The target was a toxin from Rhodopseudomonas.

Target sequence: MARKFRLSEQAEADLNSIWRYIASADVRAANGQIDRLTEAMDLLAEAPLAGRARPEFGAQLRSFFLRGYTIFYVVTPGGIEIARVLHERMDIDPADFS

Starting antibody Fv, numbered sequentially along each chain: VH: QVQLVESGGNVVQPGRSLRLSCTASGFTFSDYLMHWVRQAPDKGLEWVAIISQDGRFKFYADSVKGRFTISRDNSKDTLYLQMNSLRAEDTAVYYCAKDVSPDSFTGAMDVWGQGTTVTVSS VL: DIQMTQSPSTLSASVGDRVTITCRASQSVGNLLAWYQQKPGKAPKLLIYKASNLQSGVPSRFSGSGSGTEFTLTISGLQPDDFATYYCQQGKETSTFGQGTKVEIK

This is the structural model for those sequences.
Amino acid sequence: MARKFRLSEQAEADLNSIWRYIASADVRAANGQIDRLTEAMDLLAEAPLAGRARPEFGAQLRSFFLRGYTIFYVVTPGGIEIARVLHERMDIDPADFS
Amino acid sequence: QVQLVESGGNVVQPGRSLRLSCTASGFTFSDYLMHWVRQAPDKGLEWVAIISQDGRFKFYADSVKGRFTISRDNSKDTLYLQMNSLRAEDTAVYYCAKDVSPDSFTGAMDVWGQGTTVTVSS
Amino acid sequence: DIQMTQSPSTLSASVGDRVTITCRASQSVGNLLAWYQQKPGKAPKLLIYKASNLQSGVPSRFSGSGSGTEFTLTISGLQPDDFATYYCQQGKETSTFGQGTKVEIK
Repeated sequence: MARKFRLSEQAEADLNSIWRYIASADVRAANGQIDRLTEAMDLLAEAPLAGRARPEFGAQLRSFFLRGYTIFYVVTPGGIEIARVLHERMDIDPADFS
Repeated sequence: QVQLVESGGNVVQPGRSLRLSCTASGFTFSDYLMHWVRQAPDKGLEWVAIISQDGRFKFYADSVKGRFTISRDNSKDTLYLQMNSLRAEDTAVYYCAKDVSPDSFTGAMDVWGQGTTVTVSS
Repeated sequence: DIQMTQSPSTLSASVGDRVTITCRASQSVGNLLAWYQQKPGKAPKLLIYKASNLQSGVPSRFSGSGSGTEFTLTISGLQPDDFATYYCQQGKETSTFGQGTKVEIK
């Protein structure tokens, strides 16, 4: 069985917001950024420890930086669950993960 | 001759569901974001929803969020609106519309259908 | 939601007049503002997109201006065919229309 990622409701909303922000200027660029982020999620599902542990934001939380965005996730029996996808210029708060 | 044709409007009781369809012709449907807009009798225009070209990204007006689902089937050049938990205030003519730009999200709508009428009453 | 407020709600004018309709957004929409004309029983017709771009096939007597939060639609030399209701619409986020401006011919 292939390991898989699952998007939390908040992570799905994060990706929608990222797409809308970029797409106002360039839909192809928006699609490309989302594709890179989801491809990274596929790779992280196969290698969950590739990201950095982030216990300061939550037990079991890990992060992976890609092209101006940070993917926050936890390891699951079947792969990973994506908690958030946040732009690098956003202030990160433990409440972002509650 | 670019054309959009809505169908599926009906008279239904509150709490029921309807599915609207919009068939496109005369342009490459999959190149464009698509919208639903509604207009209650003798009232102004109210934007309802938009869907991206490949269907991955969907956005809704607050008044319909959680009750309506926009979708598309690019193999059939068809746009859909699934309307659940209908209320009297959903009574309107429903239009589908094509976004003007294939390359950026402008929100402007250059081709509109003729509309299909939904009436929600007891 | 970004609120769009049009003024006036109704306007009476004579053929040949210069008519101006304004639209104000509750927060900046950049240039993502469109104007539509609607006649009774018909679907809306796009006039202006991106605040000032005239849609193909629309007469040059129509023009749009503004950016950010304040926008105007101007009809220079009003014609009998221009009796209609006009709507502004922002396209930045969860899109919204103004409440409409009915232009009546005296």

All structures and outcomes were computed predictions, and none was measured in a laboratory.

## Step 1: VH D103E

VH D103, in CDR-H3, formed a backbone-to-backbone hydrogen bond with target V27. Lengthening it to glutamate was predicted to be neutral, and the starting design remained the parent. The bond persisted, presumably because it did not involve the side chain.

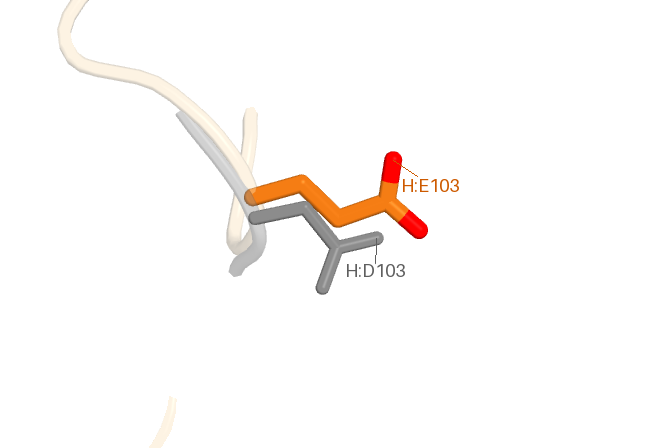
VH D103E, with no target residue near enough to draw; close-ups show old side chains in gray, new ones in orange and target residues in blue. In every panel, a dashed line is a polar contact in that particular model; only those that persist from model to model count as bonds in the text.

## Step 2: VH F59M

In CDR-H2, VH F59 lay against target N16, W19 and R20. With methionine there, predicted affinity fell sharply. The complex could not be modelled reliably, but a flexible side chain may have been a poor substitute for the flat ring.

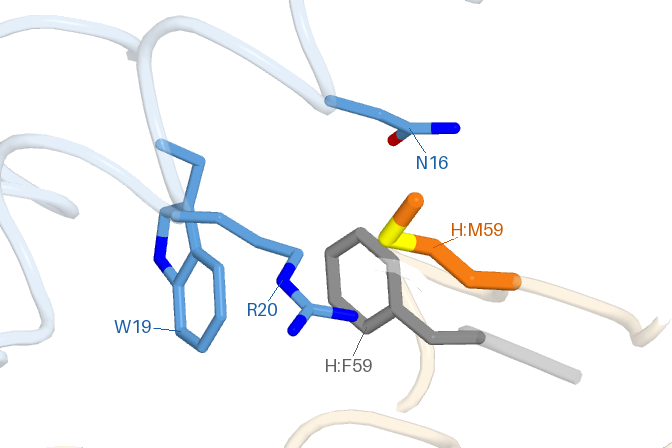
VH F59M beside target N16, W19 and R20.

## Step 3: VH Q53Y and K58L

VH Q53 grazed target V27, and VH K58 grazed target N16. Together, these CDR-H2 swaps were predicted to be strongly deleterious. No dependable structure emerged to explain the loss, and neither swap could be singled out.

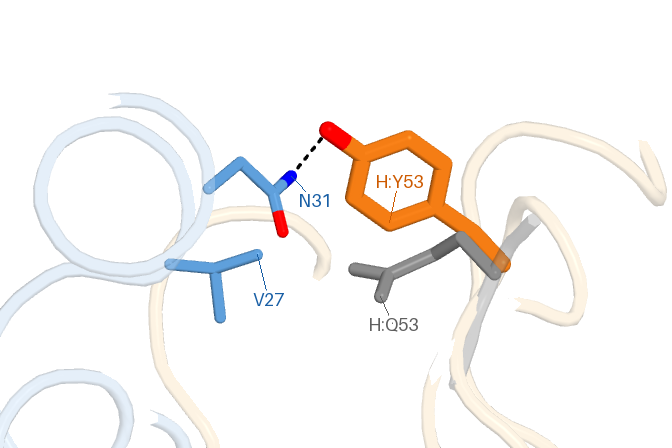
VH Q53Y near target V27 and N31.

## Step 4: VH Q53D and VL S95D

Aspartate replaced both VH Q53, which brushed target V27, and VL S95, a CDR-L3 residue without a stable contact. Predicted affinity rose, and the variant became the parent.

VH D53 formed a salt bridge with target R28 and a hydrogen bond to target N31, although VH F59 lost its packing against target N16. VL D95 had no steady partner. The new charge pair was a plausible source of the gain, but neither swap was tested alone.

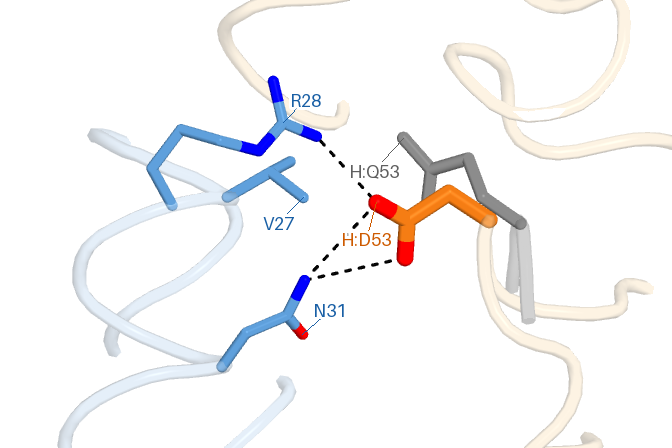
VH Q53D with target V27, R28 and N31.

## Step 5: VH F57I

The ring of VH F57, in CDR-H2, rested on target N16, W19 and I34. Isoleucine was predicted to be beneficial and was carried forward.

VH I57 packed against target W19, N31 and I34. Nearby, VH I50 took over from VH S52 against target W19, and VH F59 traded target R20 for L15 and N16. The smaller, branched side chain probably let its neighbours settle more snugly around the target's tryptophan.

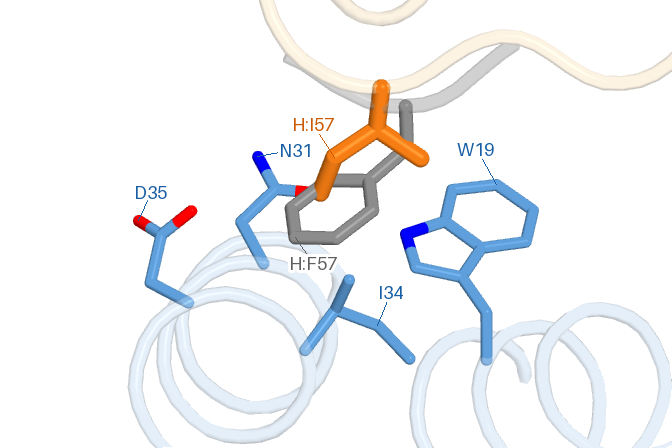
VH F57I with target W19, N31, I34 and D35, the old binder overlaid on the new pose.

## Step 6: VH D54N, I57F and F59Y

VH D54 had no stable contact, whereas VH I57 touched target W19, N31 and I34, and VH F59 touched target L15, N16 and W19. The triple swap lowered predicted affinity greatly.

VH Y59 hydrogen-bonded to the backbone of target N16, but VH D53 lost its salt bridge and VH I50 left target W19. The larger side chains may have disturbed the fit.

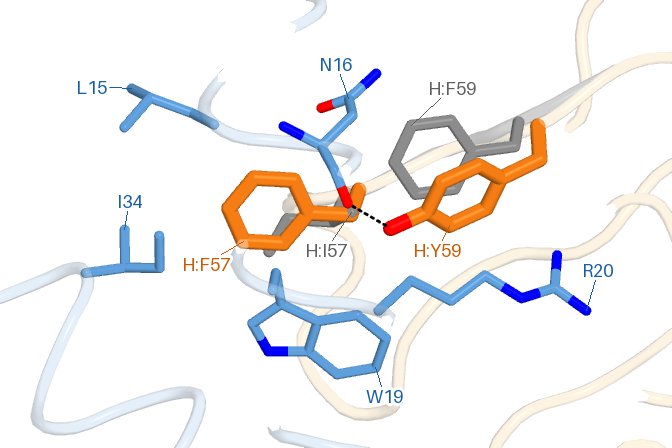
VH I57F and F59Y with target L15, N16, W19, R20 and I34, the old binder overlaid on the new pose.

## Step 7: VH D103W and VL K92Q

VH D103 held its backbone bond to target V27, while VL K92, in CDR-L3, only just reached target R20. Replacing both was predicted to be highly deleterious. The modelled complex was too uncertain to show why.

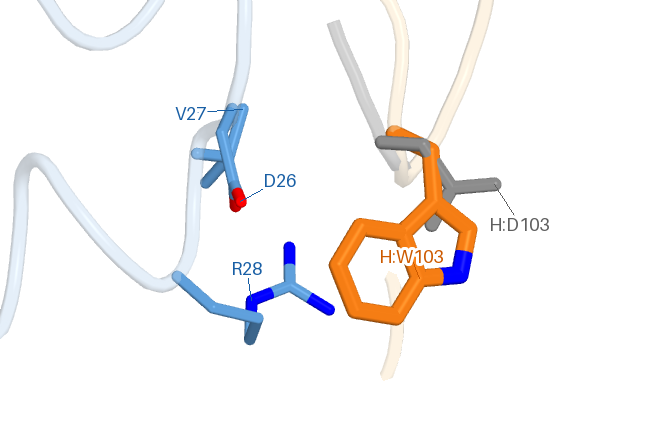
VH D103W laid onto the parent's pose, beside target D26, V27 and R28.

## Step 8: VH F59Y

This swap added only a hydroxyl to VH F59, the ring lying on target L15, N16 and W19. Predicted affinity dropped steeply.

The tyrosine hydrogen-bonded to the backbone of target N16 and leaned on target R20, but left L15 and W19. The VH D53 salt bridge also disappeared. Apparently, satisfying the hydroxyl did not repay the loss of hydrophobic packing and charge pairing.

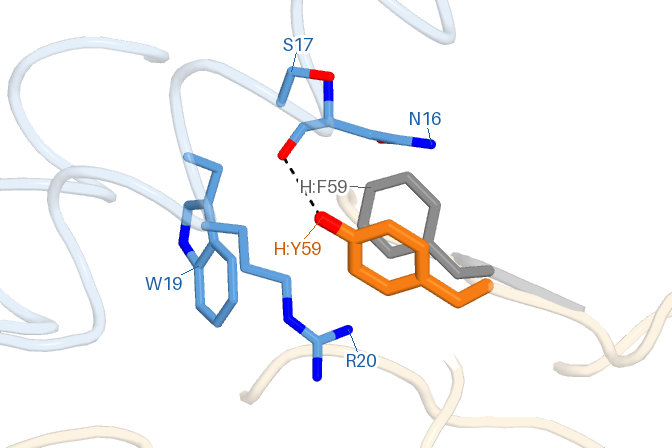
VH F59Y with target N16, S17, W19 and R20, the old binder overlaid on the new pose.

## Step 9: VH S52N, VL K92R and VL D95E

VH S52, in CDR-H2, skimmed target N31. VL K92 skimmed target R20, with which VL D95 by now formed a salt bridge. The combination was predicted to be beneficial and became the parent.

VH N52 hydrogen-bonded to target N31, VL E95 kept the salt bridge, and VL R92 stayed peripheral. Hydrogen bonds also appeared from the VL E93 backbone to target R20 and from VL T94 to target N16. This network seemingly outweighed the loss of the bonds from VH D53 to target R28 and N31, though no single swap could be credited.

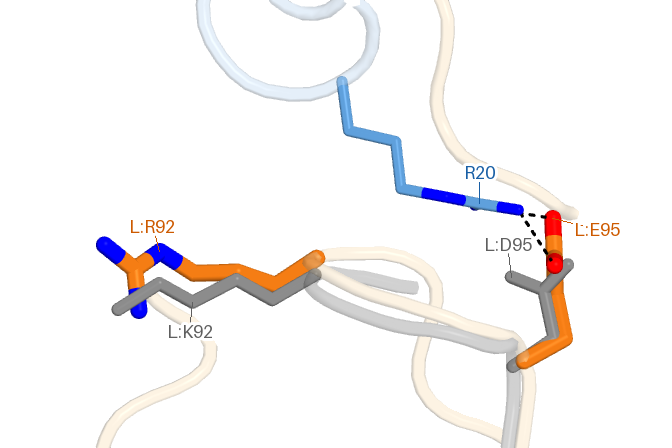
VL D95E and K92R around target R20.

## Step 10: VH L33I and F59L

VH L33, in CDR-H1, touched target W19, and VH F59 spanned target L15, N16 and W19. A large fall in predicted affinity followed the paired swap.

VH I33 still reached the tryptophan, but VH L59 retained only target N16, and the VL E93 and T94 hydrogen bonds vanished. Losing the ring was the likelier cause, consistent with step 2.

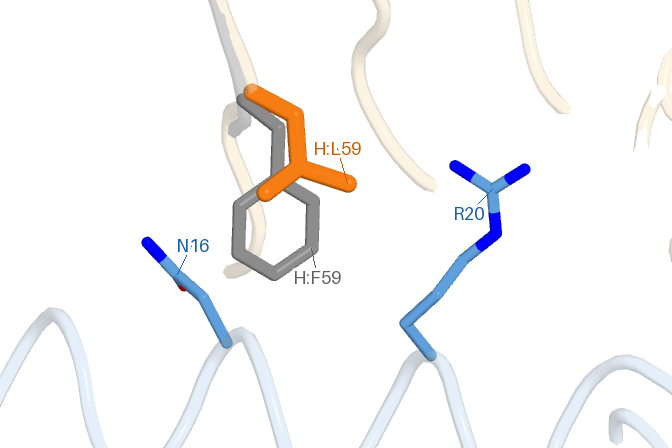
VH F59L with target N16 and R20, the old binder overlaid on the new pose.

## Step 11: VH I57F and VL E93L

VH I57 sat against target W19, N31 and I34, and the VL E93 backbone bonded to target R20. These swaps were predicted to be deleterious.

VH F57 packed against target N16 and W19, while VH F59 lost hold of that tryptophan, suggesting that the rings competed for space. VL L93 lacked the backbone bond and may also have contributed.

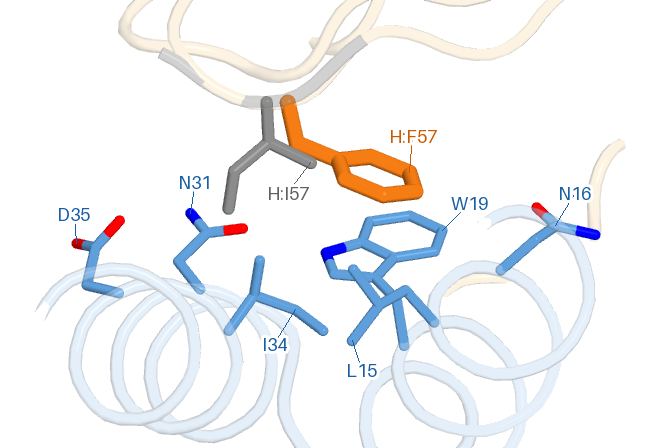
VH I57F among target L15, N16, W19, N31, I34 and D35.

## Step 12: VL E93G

Glycine removed the side chain of VL E93, whose backbone bonded to target R20. Predicted affinity fell markedly. The bond survived, so the contacts did not explain the result. Greater loop flexibility or the loss of negative charge near the arginine might have mattered.

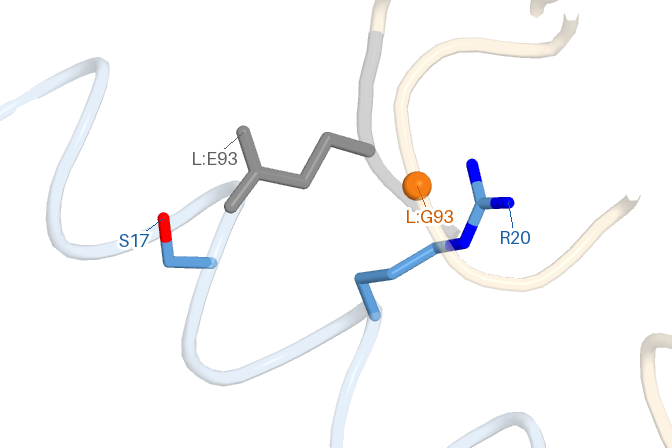
VL E93G beside target S17 and R20.

## Step 13: VH P102D and D103Y

In CDR-H3, VH P102 lightly touched target V27, the backbone partner of VH D103. Changing both was predicted to be severely deleterious. The antibody shifted, and the new residues merely brushed target H87, E88 and R89. The original pair may have helped position the loop.

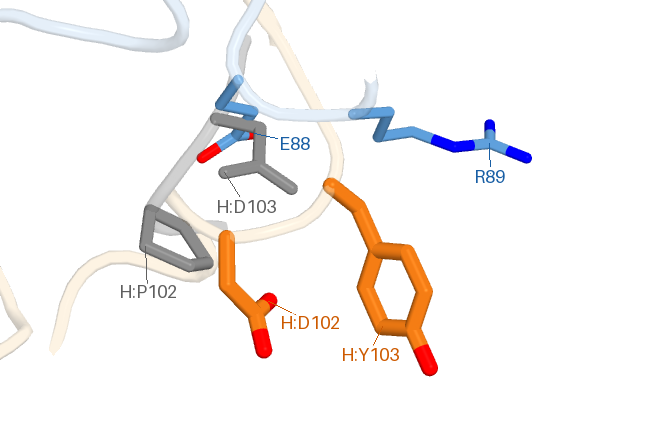
VH P102D and D103Y with target E88 and R89, the old binder overlaid on the new pose.

## Step 14: VH L33R and I50P

VH L33 and I50 both pressed against target W19. With arginine and proline in their places, predicted affinity plunged. No reliable binding geometry was found; burying a charge or distorting a strand with proline could each have been responsible.

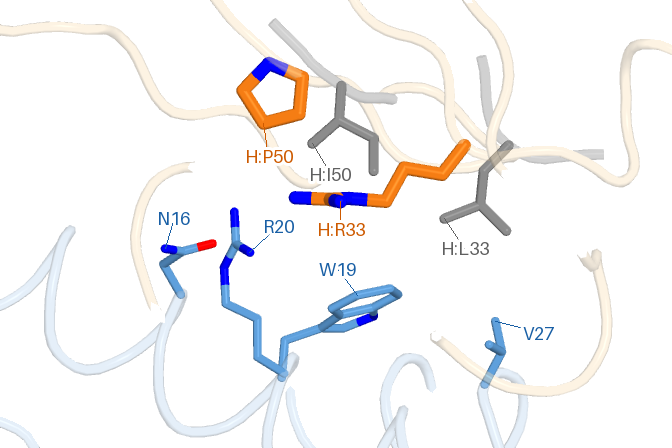
VH L33R and I50P with target N16, W19, R20 and V27.

## Step 15: VH P102S and D103P

These swaps moved the proline one place along CDR-H3, where VH P102 grazed target V27 and VH D103 bonded to its backbone. The change was predicted to be strongly deleterious.

The backbone bond remained, but VH F59 lost target L15 and W19, and VH I57 lost target N31. An altered loop shape may have unsettled packing elsewhere.

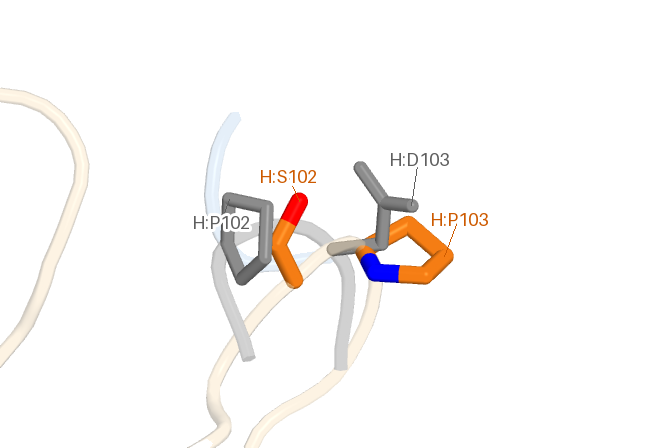
VH P102S and D103P, with no target residue near enough to draw.

## Step 16: VH I57F, F59Y and S104R

VH I57 and F59 shared target W19, while VH S104, in CDR-H3, hydrogen-bonded to the backbone of target A25. Predicted affinity fell far below the parent's. No trustworthy structure resulted, although VH F59Y alone had been costly in step 8.

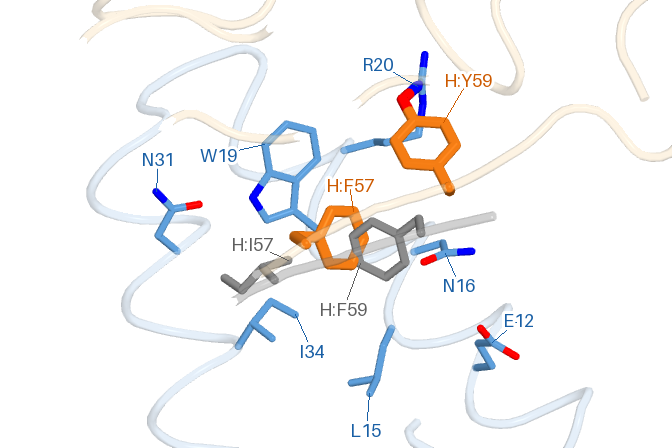
VH I57F and F59Y with target E12, L15, N16, W19, R20, N31 and I34.

## Step 17: VH I57R and VL E95S

VH I57 contacted target W19, N31 and I34, and VL E95 paired with target R20. The swaps were predicted to be highly deleterious.

In a shifted pose, VH R57 formed a salt bridge with target E12 and a hydrogen bond to target N16, while VL S95 had no steady partner. The new bonds probably could not offset the lost pairing with target R20 and reduced packing by VH F59 and F105.

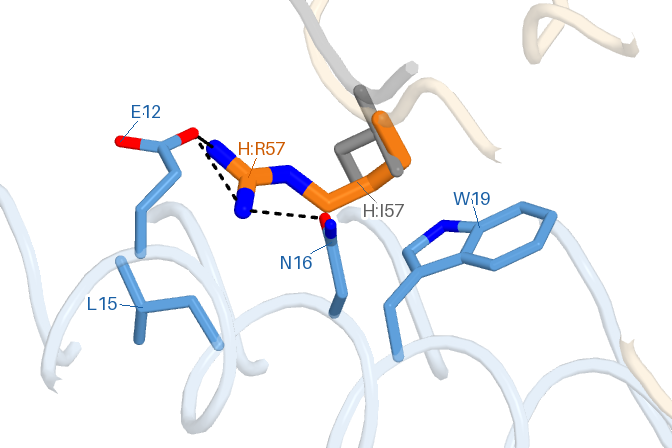
VH I57R with target E12, L15, N16 and W19, the old binder overlaid on the new pose.

## The resulting design

The best design came from step 9, with predicted binding far better than at the start. It carried VH S52N, Q53D and F57I, and VL K92R and S95E.

Final sequence: VH: QVQLVESGGNVVQPGRSLRLSCTASGFTFSDYLMHWVRQAPDKGLEWVAIINDDGRIKFYADSVKGRFTISRDNSKDTLYLQMNSLRAEDTAVYYCAKDVSPDSFTGAMDVWGQGTTVTVSS VL: DIQMTQSPSTLSASVGDRVTITCRASQSVGNLLAWYQQKPGKAPKLLIYKASNLQSGVPSRFSGSGSGTEFTLTISGLQPDDFATYYCQQGRETETFGQGTKVEIK

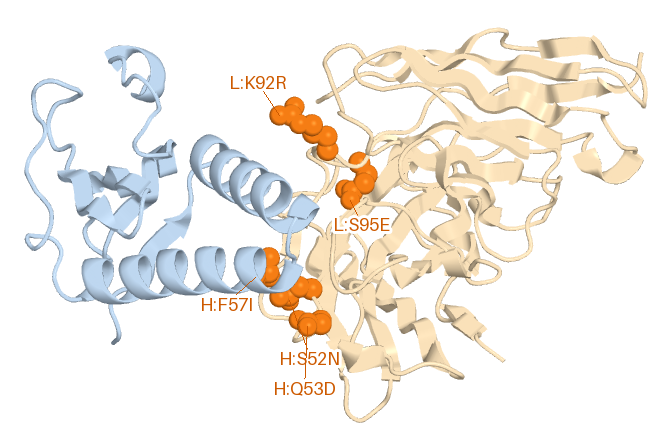
The final complex, with the target in pale blue, the binder in pale orange and side chains changed from the start as orange spheres.

The predictions favored a hydrophobic cluster around target W19, built from VH L33, I50, I57, F59 and F105. Isoleucine was preferred to phenylalanine at VH 57, whereas phenylalanine outperformed methionine and tyrosine at VH 59.

Polar contacts surrounded this core. Acidic VL E95 paired with target R20 and basic VH R56 with target D35, while VH N52 and VL T94 hydrogen-bonded to target N31 and N16, respectively. VH D103, S104 and F105 held the target backbone at V27, A25 and A23.

The predictions disfavored replacing VH F59 or VL E93 and, on the evidence of combined swaps, putting arginine into the cluster or changing VH P102 and D103 together. Extra polar bonds did not rescue variants in which VH F59 had slipped off target L15 or W19.